# An antibody Fv against a Neisseriaceae colicin immunity protein

The starting design was an antibody Fv that sat on a colicin immunity protein from Neisseriaceae almost entirely through its heavy chain. Every structure and effect on binding described here was computed, not measured.

Target: MTHDELMDLAERILTEEDDEVLSGLMEQFDRNVPHPEGSSLFFYPEGWNARNGGLAGYAPTAEEVVDTCLAYRPICL

Starting design: VH: QVQLVQSGAEVKKPGASVKVSCKAFGYNFDIFPIHWVRQAPGQGLEWVGWIVKYEDGTNYAQKFQGRVTMTRDTSISTAYMELSRLRSDDTAVYYCARERGIHYYLDIWGQGTMVTVSS VL: DIQMTQSPSSVSASVGDRVTIACRASESVSNYLNWYQQRPGKAPQLLIYAASTLYSGVPSRFSGSGSGTDFTLTINSLQPEDFATYYCQQSLSDRTTFGGGTKLEIK

The predicted pose of the binder on its target:
């Protein structure tokens, strides 16, 4: 998937209200990026959980999420 | 269709524990948090806590710290709330609810599970 | 934790009336304020999120306003199905809290 196609998908994920459609878009995004958190980063910060706080004000752009996901490099043995 | 389906009513004695389940259908369960909210008969809504995606992080209302444990099994899209050392004022309907990110509202609610604690 | 105070605790009104329900936070919650309707014997249902945004499928006679600490829910031209209990909720903090509720009863 091209960067432009990923960006179009990302913009749709941020605005989609239908949960069935959204789930399909998120699965498609996740298959096309190396980041293990993938499309969850549209809604929740990288590495976040309830114990470490800081959720309020998280409002990433589509480009920020796509770039984070594409920049991910897994550690090779 | 999107829904949350909870386990059936429970009757418990003081000092016991209860574990309520909440099974999700029709959305990406792994990503979105589950909240637990209770309502005593004739009373308002009281937030119990939530469980989130990353490392199954949990946060509990102060009054439930040390008595509540929230877990989930993503392989069967099910969240659990366990409340221990029950007392009569724990008698309530317990709801699970799905949070949507960005605006953090609770848009899908389970049908509720009545837990009755009586001696 | 952020305390949410609703007023009034109950209100009696007639079909066609306009009703306003208030919610106050103990500290600013910005626009992280949601409104729920609960009919007797039913689970709560989302009405309004982000203080003023109507949730999908909610009738336009419902409106929300406010920011910071003071919020209102307004119901214009009450219908029979609107007789229920209404709750506000702050969603700013990791430990979300509800208001005490406002019961709307038929006069």
């Amino acid at each position: 998937m091209t960067h432009d196609e990923l960006m179009d998908l990302a913009e749709r994920i941020l605005t989609e209200e239908d949960d069935e459609v959204l789930s399909g878009l998120m699965e498609q995004f996740d298959r096309n990026v190396p980041h293990p958190e993938g499309s969850s980063l549209f809604f929740y910060p990288e590495g976040w959980n309830a114990r470490n706080g800081g959720l309020a004000g998280y409002a990433p752009t589509a480009e920020e999420v796509v770039d984070t996901c594409l920049a991910y490099r897994p550690i090779c043995l | 269709q999107v829904q949350l389906v909870q386990s059936g009513a429970e009757v418990k004695k003081p000092g016991a524990s209860v574990k309520v389940s909440c099974k999700a259908f029709g959305y990406n369960f792994d990503i979105f948090p589950i909240h637990w909210v209770r309502q005593a008969p004739g009373q308002g809504l009281e937030w119990v806590g939530w469980i989130v995606k990353y490392e199954d992080g949990t946060n509990y209302a102060q009054k439930f710290q040390g008595r509540v444990t929230m877990t989930r099994d993503t392989s069967i899209s099910t969240a659990y709330m366990e409340l221990s050392r029950l007392r009569s004022d724990d008698t309530a309907v317990y709801y699970c609810a799905r949070e949507r990110g960005i605006h953090y509202y609770l848009d899908i609610w389970g049908q509720g599970t009545m837990v009755t604690v009586s001696s | 934790d952020i305390q949410m105070t609703q007023s009034p605790s109950s209100v009696s009104a007639s079909v066609g009336d306009r009703v306003t329900i208030a919610c106050r936070a103990s500290e600013s919650v910005s626009n992280y304020l949601n409104w729920y309707q609960q009919r007797p014997g039913k689970a709560p249902q989302l009405l309004i999120y982000a203080a003023s945004t109507l949730y999908s499928g909610v009738p336009s006679r419902f409106s929300g306003s406010g920011s910071g600490t003071d919020f209102t829910l307004t119901i214009n031209s009450l219908q029979p199905e609107d007789f229920a209990t209404y709750y506000c909720q702050q969603s700013l903090s990791d430990r979300t809290t509800f208001g005490g509720g406002t019961k709307l009863e038929i006069k």

Binder residues are marked HC (heavy chain) or LC (light chain) and numbered sequentially along each chain; unmarked residues are the target's.

HC Arg98 and HC Arg100 formed salt bridges with the target's Asp19. HC Phe32 and HC Ile102 lay against Phe43, while the second heavy-chain loop covered the target loop around Trp48. The light chain added HC-independent packing through LC Leu92 on Ala56. Each variant was built from the best design so far, called the parent.

## HC Thr58 to Ile, LC Tyr32 to Leu

Next to the parent, the variant changing HC threonine 58 to isoleucine and LC tyrosine 32 to leucine was predicted to bind far worse. HC Thr58 had only grazed Ala50 and Arg51, and LC Tyr32 had grazed Gly57. No reliable pose emerged, which such marginal contacts did not explain.

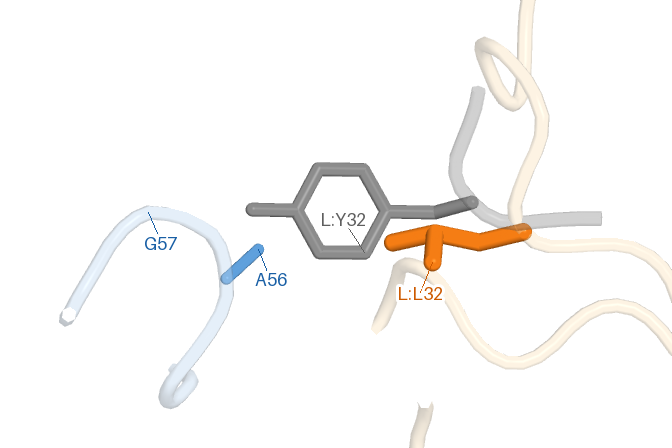
LC tyrosine 32 to leucine near Ala56 and Gly57, with the old side chain gray, the new one orange and target residues blue. In every panel, a dashed line is a polar contact in that particular model; the text counts only contacts that most of the models share.

## HC Asn28 to Asp, HC Ile31 to Thr

For predicted binding, changing HC asparagine 28 to aspartate and HC isoleucine 31 to threonine was beneficial. HC Thr31 kept the packing against Met26 and Ser40 with a smaller, more polar side chain. Hydrogen bonds were lost from HC position 28 to Ser23 and from HC Lys53 to Ser40, so the contacts left the gain unexplained. Both changes were carried forward.

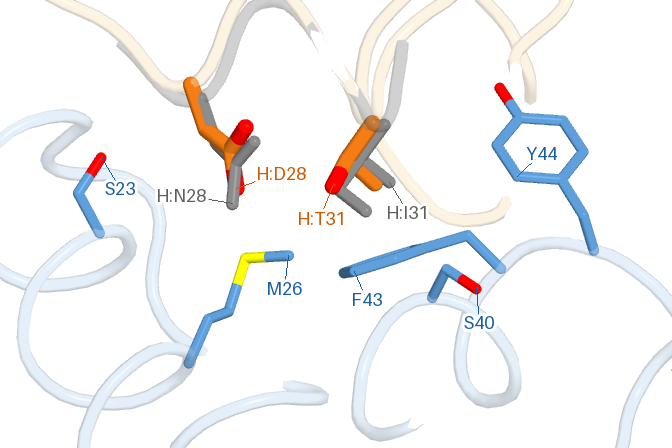
HC isoleucine 31 to threonine and HC asparagine 28 to aspartate, with Ser23, Met26 and Ser40.

## HC Thr31 to Leu, HC Tyr54 to Phe, HC Gly101 to Gln

Changing HC threonine 31 to leucine, HC tyrosine 54 to phenylalanine and HC glycine 101 to glutamine gave looser modelled binding. HC Leu31 traded Ser40 for Phe43. HC Phe54, lacking the hydroxyl, kept Trp48 but left Glu37, Gly47 and Asn49 for Tyr44. HC Gln101 met Phe43 and hydrogen-bonded to Tyr44. Packing lost by HC Phe32, HC Pro33 and HC Trp50 may have outweighed these additions.

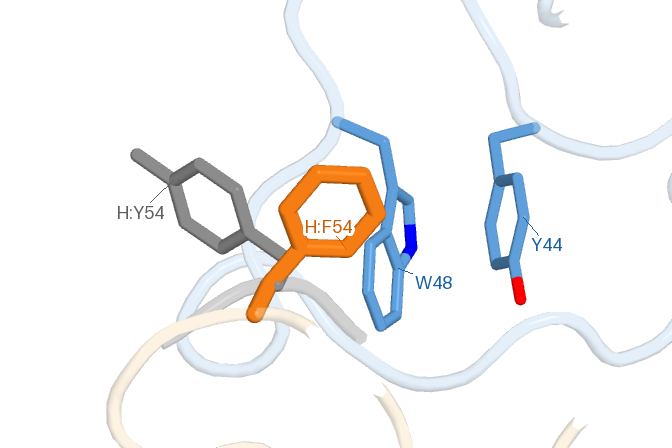
HC tyrosine 54 to phenylalanine beside Tyr44 and Trp48, with the old binder laid onto the new pose.

## HC Thr31 to Leu, HC Tyr54 to Phe

Compared with the parent, HC threonine 31 to leucine plus HC tyrosine 54 to phenylalanine was predicted to bind far worse. The original residues had rested on Met26, Ser40 and the Trp48 region; this variant could not be placed confidently. It differed from the preceding one only in lacking HC Gln101, suggesting that the glutamine had partly compensated for this pair.

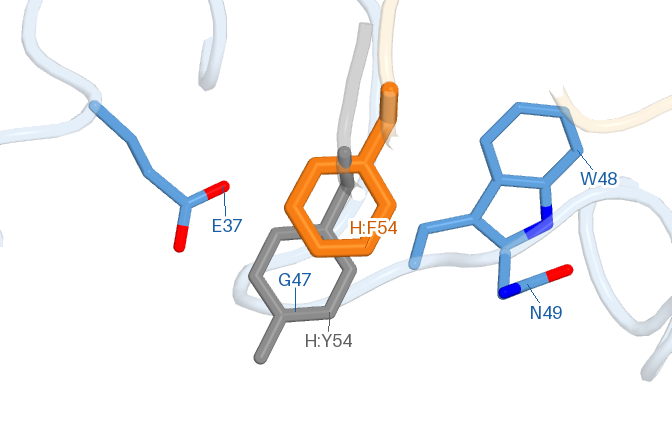
HC tyrosine 54 to phenylalanine, with Glu37, Gly47, Trp48 and Asn49.

## HC Gly57 to Ala, LC Tyr32 to Asn

As far as computed binding went, HC glycine 57 to alanine with LC tyrosine 32 to asparagine was strongly detrimental. The glycine had skimmed Asn49 and Ala50, and the tyrosine Tyr58 and Ala59. No dependable pose remained. Either residue may have supported the binder's own loop shape, but their effects could not be separated.

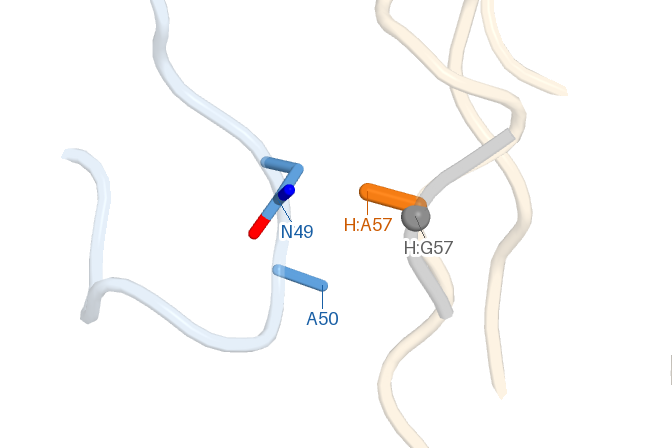
HC glycine 57 to alanine near Asn49 and Ala50, with the variant laid onto the parent's pose.

## HC Thr31 to Leu, HC Tyr54 to Phe, LC Leu92 to Asn

With HC threonine 31 to leucine, HC tyrosine 54 to phenylalanine and LC leucine 92 to asparagine, expected binding was much looser. LC Leu92 had only brushed Ala56 and Gly57. Making it polar did not rescue the heavy-chain pair, and the placement stayed uncertain.

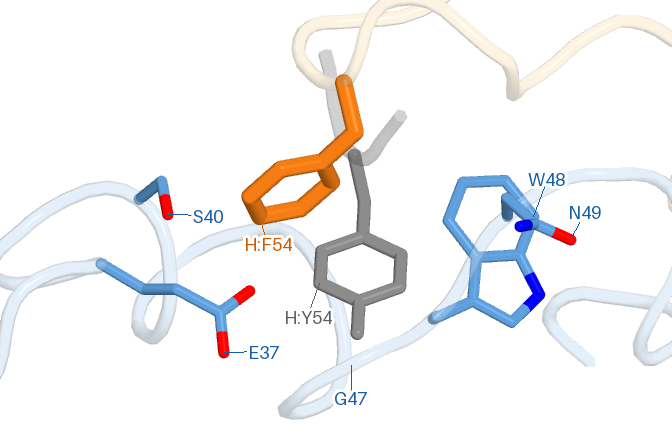
HC tyrosine 54 to phenylalanine near Glu37, Trp48 and Asn49, with the variant laid onto the parent's pose.

## HC Tyr54 to Phe, HC Gly101 to Gln, LC Leu92 to Asn

Against the parent, the variant combining HC tyrosine 54 to phenylalanine, HC glycine 101 to glutamine and LC leucine 92 to asparagine was predicted to bind far worse. Of the replaced residues, only HC Tyr54 had packed substantially, around Trp48. Without a trustworthy pose, the loss could not be traced to any one change.

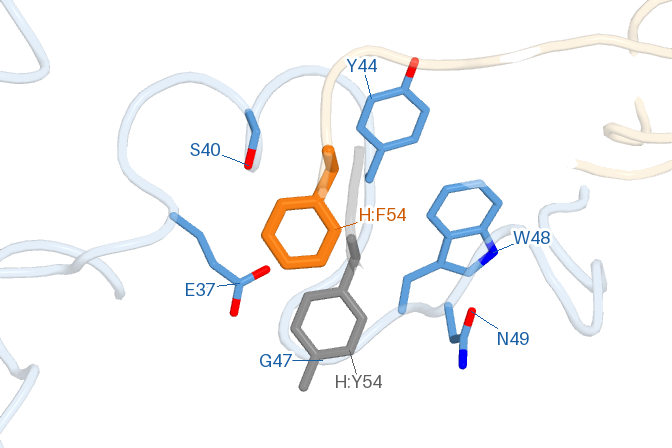
HC tyrosine 54 to phenylalanine, with Glu37, Tyr44, Trp48 and Asn49.

## HC Tyr54 to Phe, HC Gly101 to Gln

For modelled binding, HC tyrosine 54 to phenylalanine with HC glycine 101 to glutamine was strongly detrimental. HC Gln101 again reached Phe43 and Tyr44, but the binder shifted and HC Phe54 retained only Trp48. HC Thr31 moved from Met26 and Ser40 to Phe43 and Tyr44, and HC Phe32 also left Met26. The new contacts apparently did not repay those surrendered.

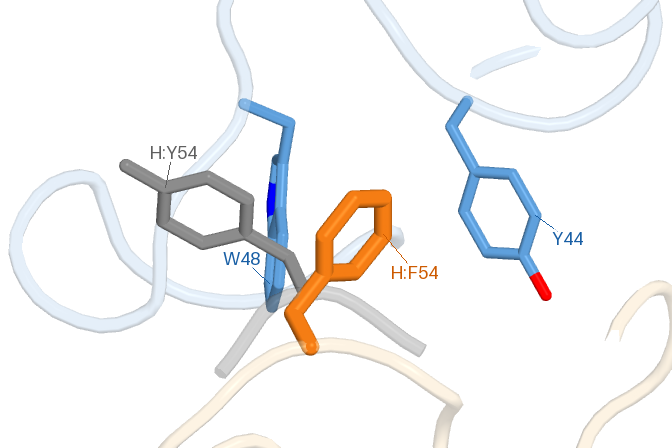
HC tyrosine 54 to phenylalanine near Tyr44 and Trp48, with the old binder laid onto the new pose.

## HC Tyr54 to Phe, HC Thr58 to Val, HC Gly101 to Gln

Changing HC tyrosine 54 to phenylalanine, HC threonine 58 to valine and HC glycine 101 to glutamine gave tighter predicted binding. In a shifted pose, HC Phe54 lay against both Tyr44 and Trp48, HC Val52 reached Tyr44, and HC Gln101 and HC Thr31 met Phe43, concentrating the packing on the target's aromatic rings.

Only HC Val58 distinguished this variant from the preceding one, so it made the difference in this background, despite having no persistent target contact. Replacing a hydroxyl with a methyl may have altered how its loop sat. All three changes were kept.

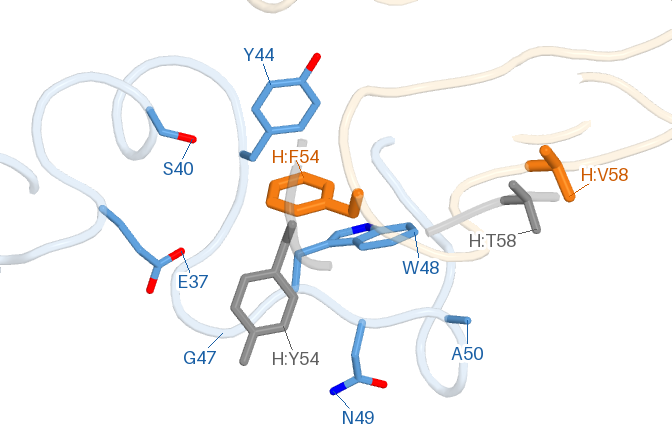
HC tyrosine 54 to phenylalanine and HC threonine 58 to valine, with Tyr44, Trp48 and Ala50.

## HC His103 to Asn, LC Leu92 to Asn

Next to this new parent, the variant changing HC histidine 103 to asparagine and LC leucine 92 to asparagine was predicted to bind better. Neither residue at HC position 103 held a lasting contact, and LC Asn92 merely grazed Ala56. Neighboring HC Ile102 moved from Ala59 to Phe43, so the benefit may have been indirect. Both changes were carried forward, their individual contributions unknown.

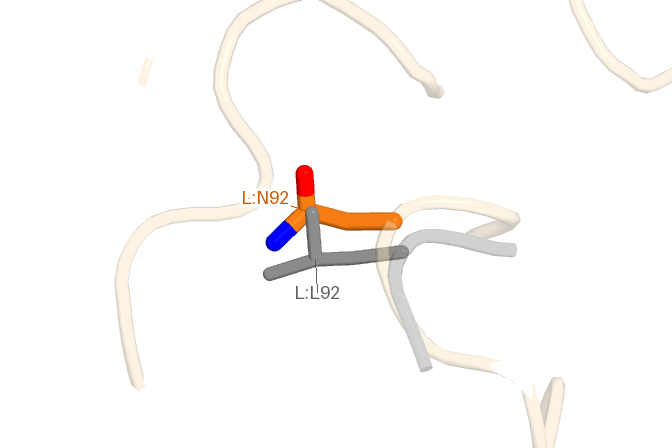
LC leucine 92 to asparagine, with no target residue close enough to draw.

## HC Phe54 to Ile, HC Glu55 to Gln, HC Arg100 to Tyr

For computed binding, HC phenylalanine 54 to isoleucine, HC glutamate 55 to glutamine and HC arginine 100 to tyrosine together were strongly detrimental. HC Tyr100 kept the hydrogen bond to the Glu16 backbone but, being uncharged, could not replace the salt bridge to Asp19. The pose shifted, HC Ile54 left Trp48, and HC Gln55 lost the glutamate's faint contacts. Lost charge pairing and lost aromatic packing were both plausible causes.

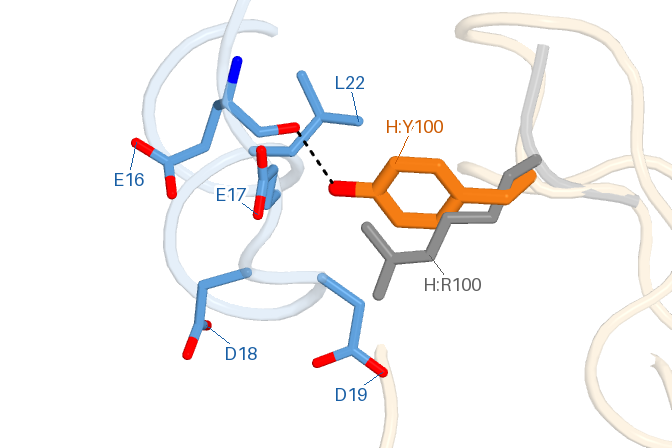
HC arginine 100 to tyrosine near Glu16, Glu17 and Asp19, with the old binder laid onto the new pose.

## HC Phe54 to Tyr, HC Tyr104 to His

With HC phenylalanine 54 to tyrosine and HC tyrosine 104 to histidine, modelled binding was looser. The restored HC Tyr54 still lay against Tyr44 and Trp48. HC Tyr104 had packed against Leu55 and Tyr58 and hydrogen-bonded to their backbones, whereas the shorter histidine scarcely reached them. That made the histidine the likelier cause, although it was not tested alone.

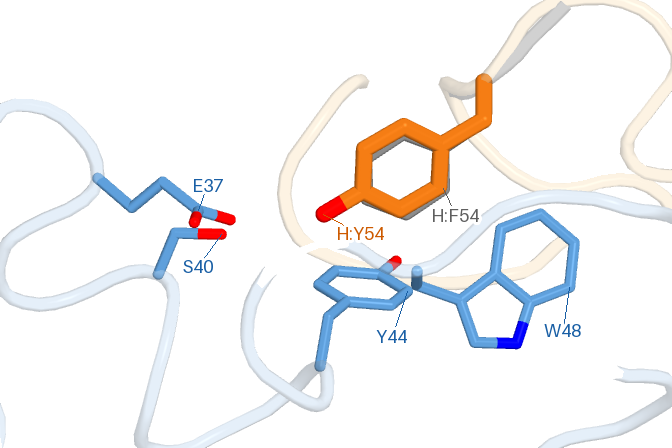
HC phenylalanine 54 to tyrosine, with Glu37, Ser40, Tyr44 and Trp48.

## HC Asp30 to Ile, HC Lys53 to Tyr

Relative to the parent, HC aspartate 30 to isoleucine plus HC lysine 53 to tyrosine was predicted to bind far worse. HC Asp30 had only brushed Tyr44, while HC Lys53 lay along it and had regained its hydrogen bond to Ser40. A rigid ring may have fitted poorly where the flexible lysine had been, but no reliable pose was available to check this.

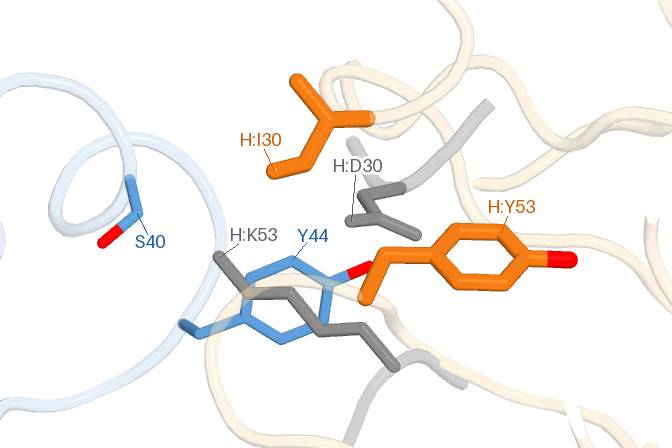
HC lysine 53 to tyrosine and HC aspartate 30 to isoleucine, with Ser40 and Tyr44.

## HC Tyr27 to Asn, HC Asp30 to Arg, LC Asp94 to Tyr

As far as predicted binding went, combining HC tyrosine 27 to asparagine, HC aspartate 30 to arginine and LC aspartate 94 to tyrosine was strongly detrimental. The binder shifted, and HC Arg30 gained a salt bridge to Glu27 while HC Asn27 lost the packing against Asp19. LC Tyr94 reached Trp48, Arg51 and Asn52, giving up the aspartate's hydrogen bonds to the Leu55 and Ala56 backbone. Attractive new contacts seemingly came at the expense of more useful ones.

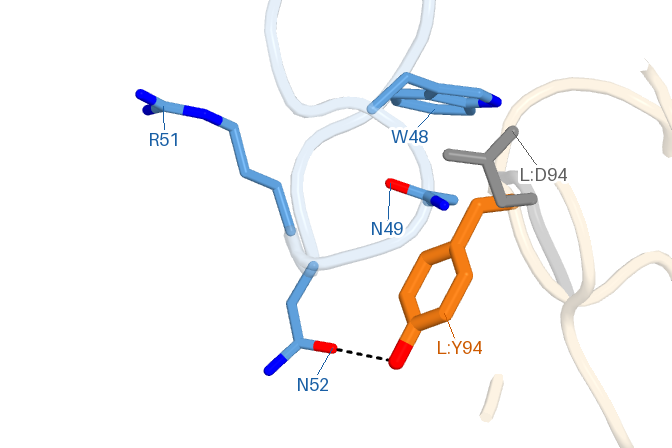
LC aspartate 94 to tyrosine near Trp48, Arg51 and Asn52, with the old binder laid onto the new pose.

## HC Arg100 to Gly, HC Tyr105 to Phe

Changing HC arginine 100 to glycine and HC tyrosine 105 to phenylalanine gave much looser expected binding. HC Arg100 had engaged Glu16, Glu17 and Asp19, whereas HC Tyr105 had only skimmed Glu17. No convincing pose emerged, probably because glycine offered this acidic stretch neither charge nor reach, though the changes were not separated.

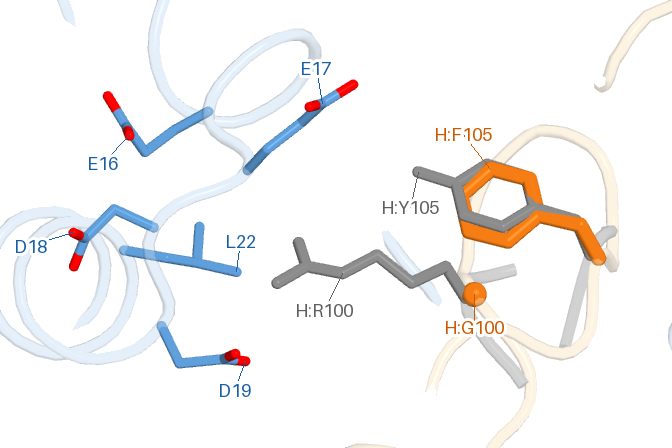
HC arginine 100 to glycine and HC tyrosine 105 to phenylalanine near Glu16, Glu17 and Asp19, with the variant laid onto the parent's pose.

## The resulting design and the target's preferences

The best design carried HC Asp28, HC Thr31, HC Phe54, HC Val58, HC Gln101, HC Asn103 and LC Asn92. It was predicted to bind far better than the start, with a confidently modelled interface.

Final design: VH: QVQLVQSGAEVKKPGASVKVSCKAFGYDFDTFPIHWVRQAPGQGLEWVGWIVKFEDGVNYAQKFQGRVTMTRDTSISTAYMELSRLRSDDTAVYYCARERQINYYLDIWGQGTMVTVSS VL: DIQMTQSPSSVSASVGDRVTIACRASESVSNYLNWYQQRPGKAPQLLIYAASTLYSGVPSRFSGSGSGTDFTLTINSLQPEDFATYYCQQSNSDRTTFGGGTKLEIK

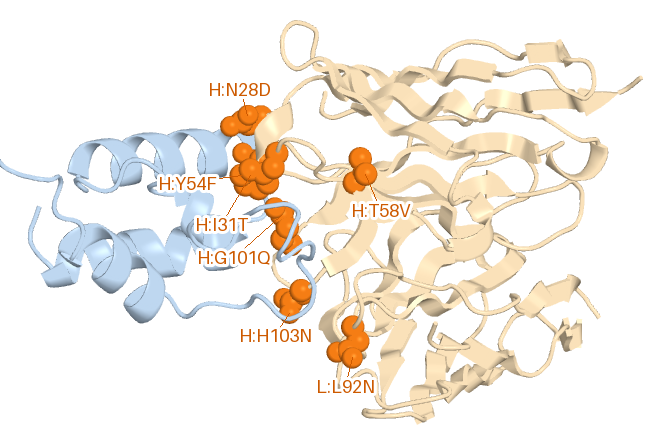
The whole final complex, with the target pale blue, the binder pale orange and side chains differing from the start as orange spheres.

The predictions favored a binder that matched three surfaces. The acidic stretch from Glu16 to Asp19 suited long, positive side chains, HC Arg98 and HC Arg100, with HC Tyr27 packed alongside. The aromatic patch of Phe43, Tyr44 and Trp48 suited rings and aliphatic groups at HC Phe32, HC Val52, HC Phe54 and HC Ile102, supported by hydrogen bonds from HC Lys53, HC Gln101 and the HC Thr31 backbone. The loop from Leu55 to Tyr58 offered its backbone to polar partners of suitable reach, HC Tyr104 and LC Asp94.

The predictions disfavored combinations that removed the charge of HC Arg100, shortened HC Tyr104, replaced LC Tyr32, or put tyrosine in place of HC Lys53 or LC Asp94. They also argued for judging changes in context: HC Phe54 with HC Gln101 improved predicted binding only when joined by HC Val58, which made no lasting contact with the target.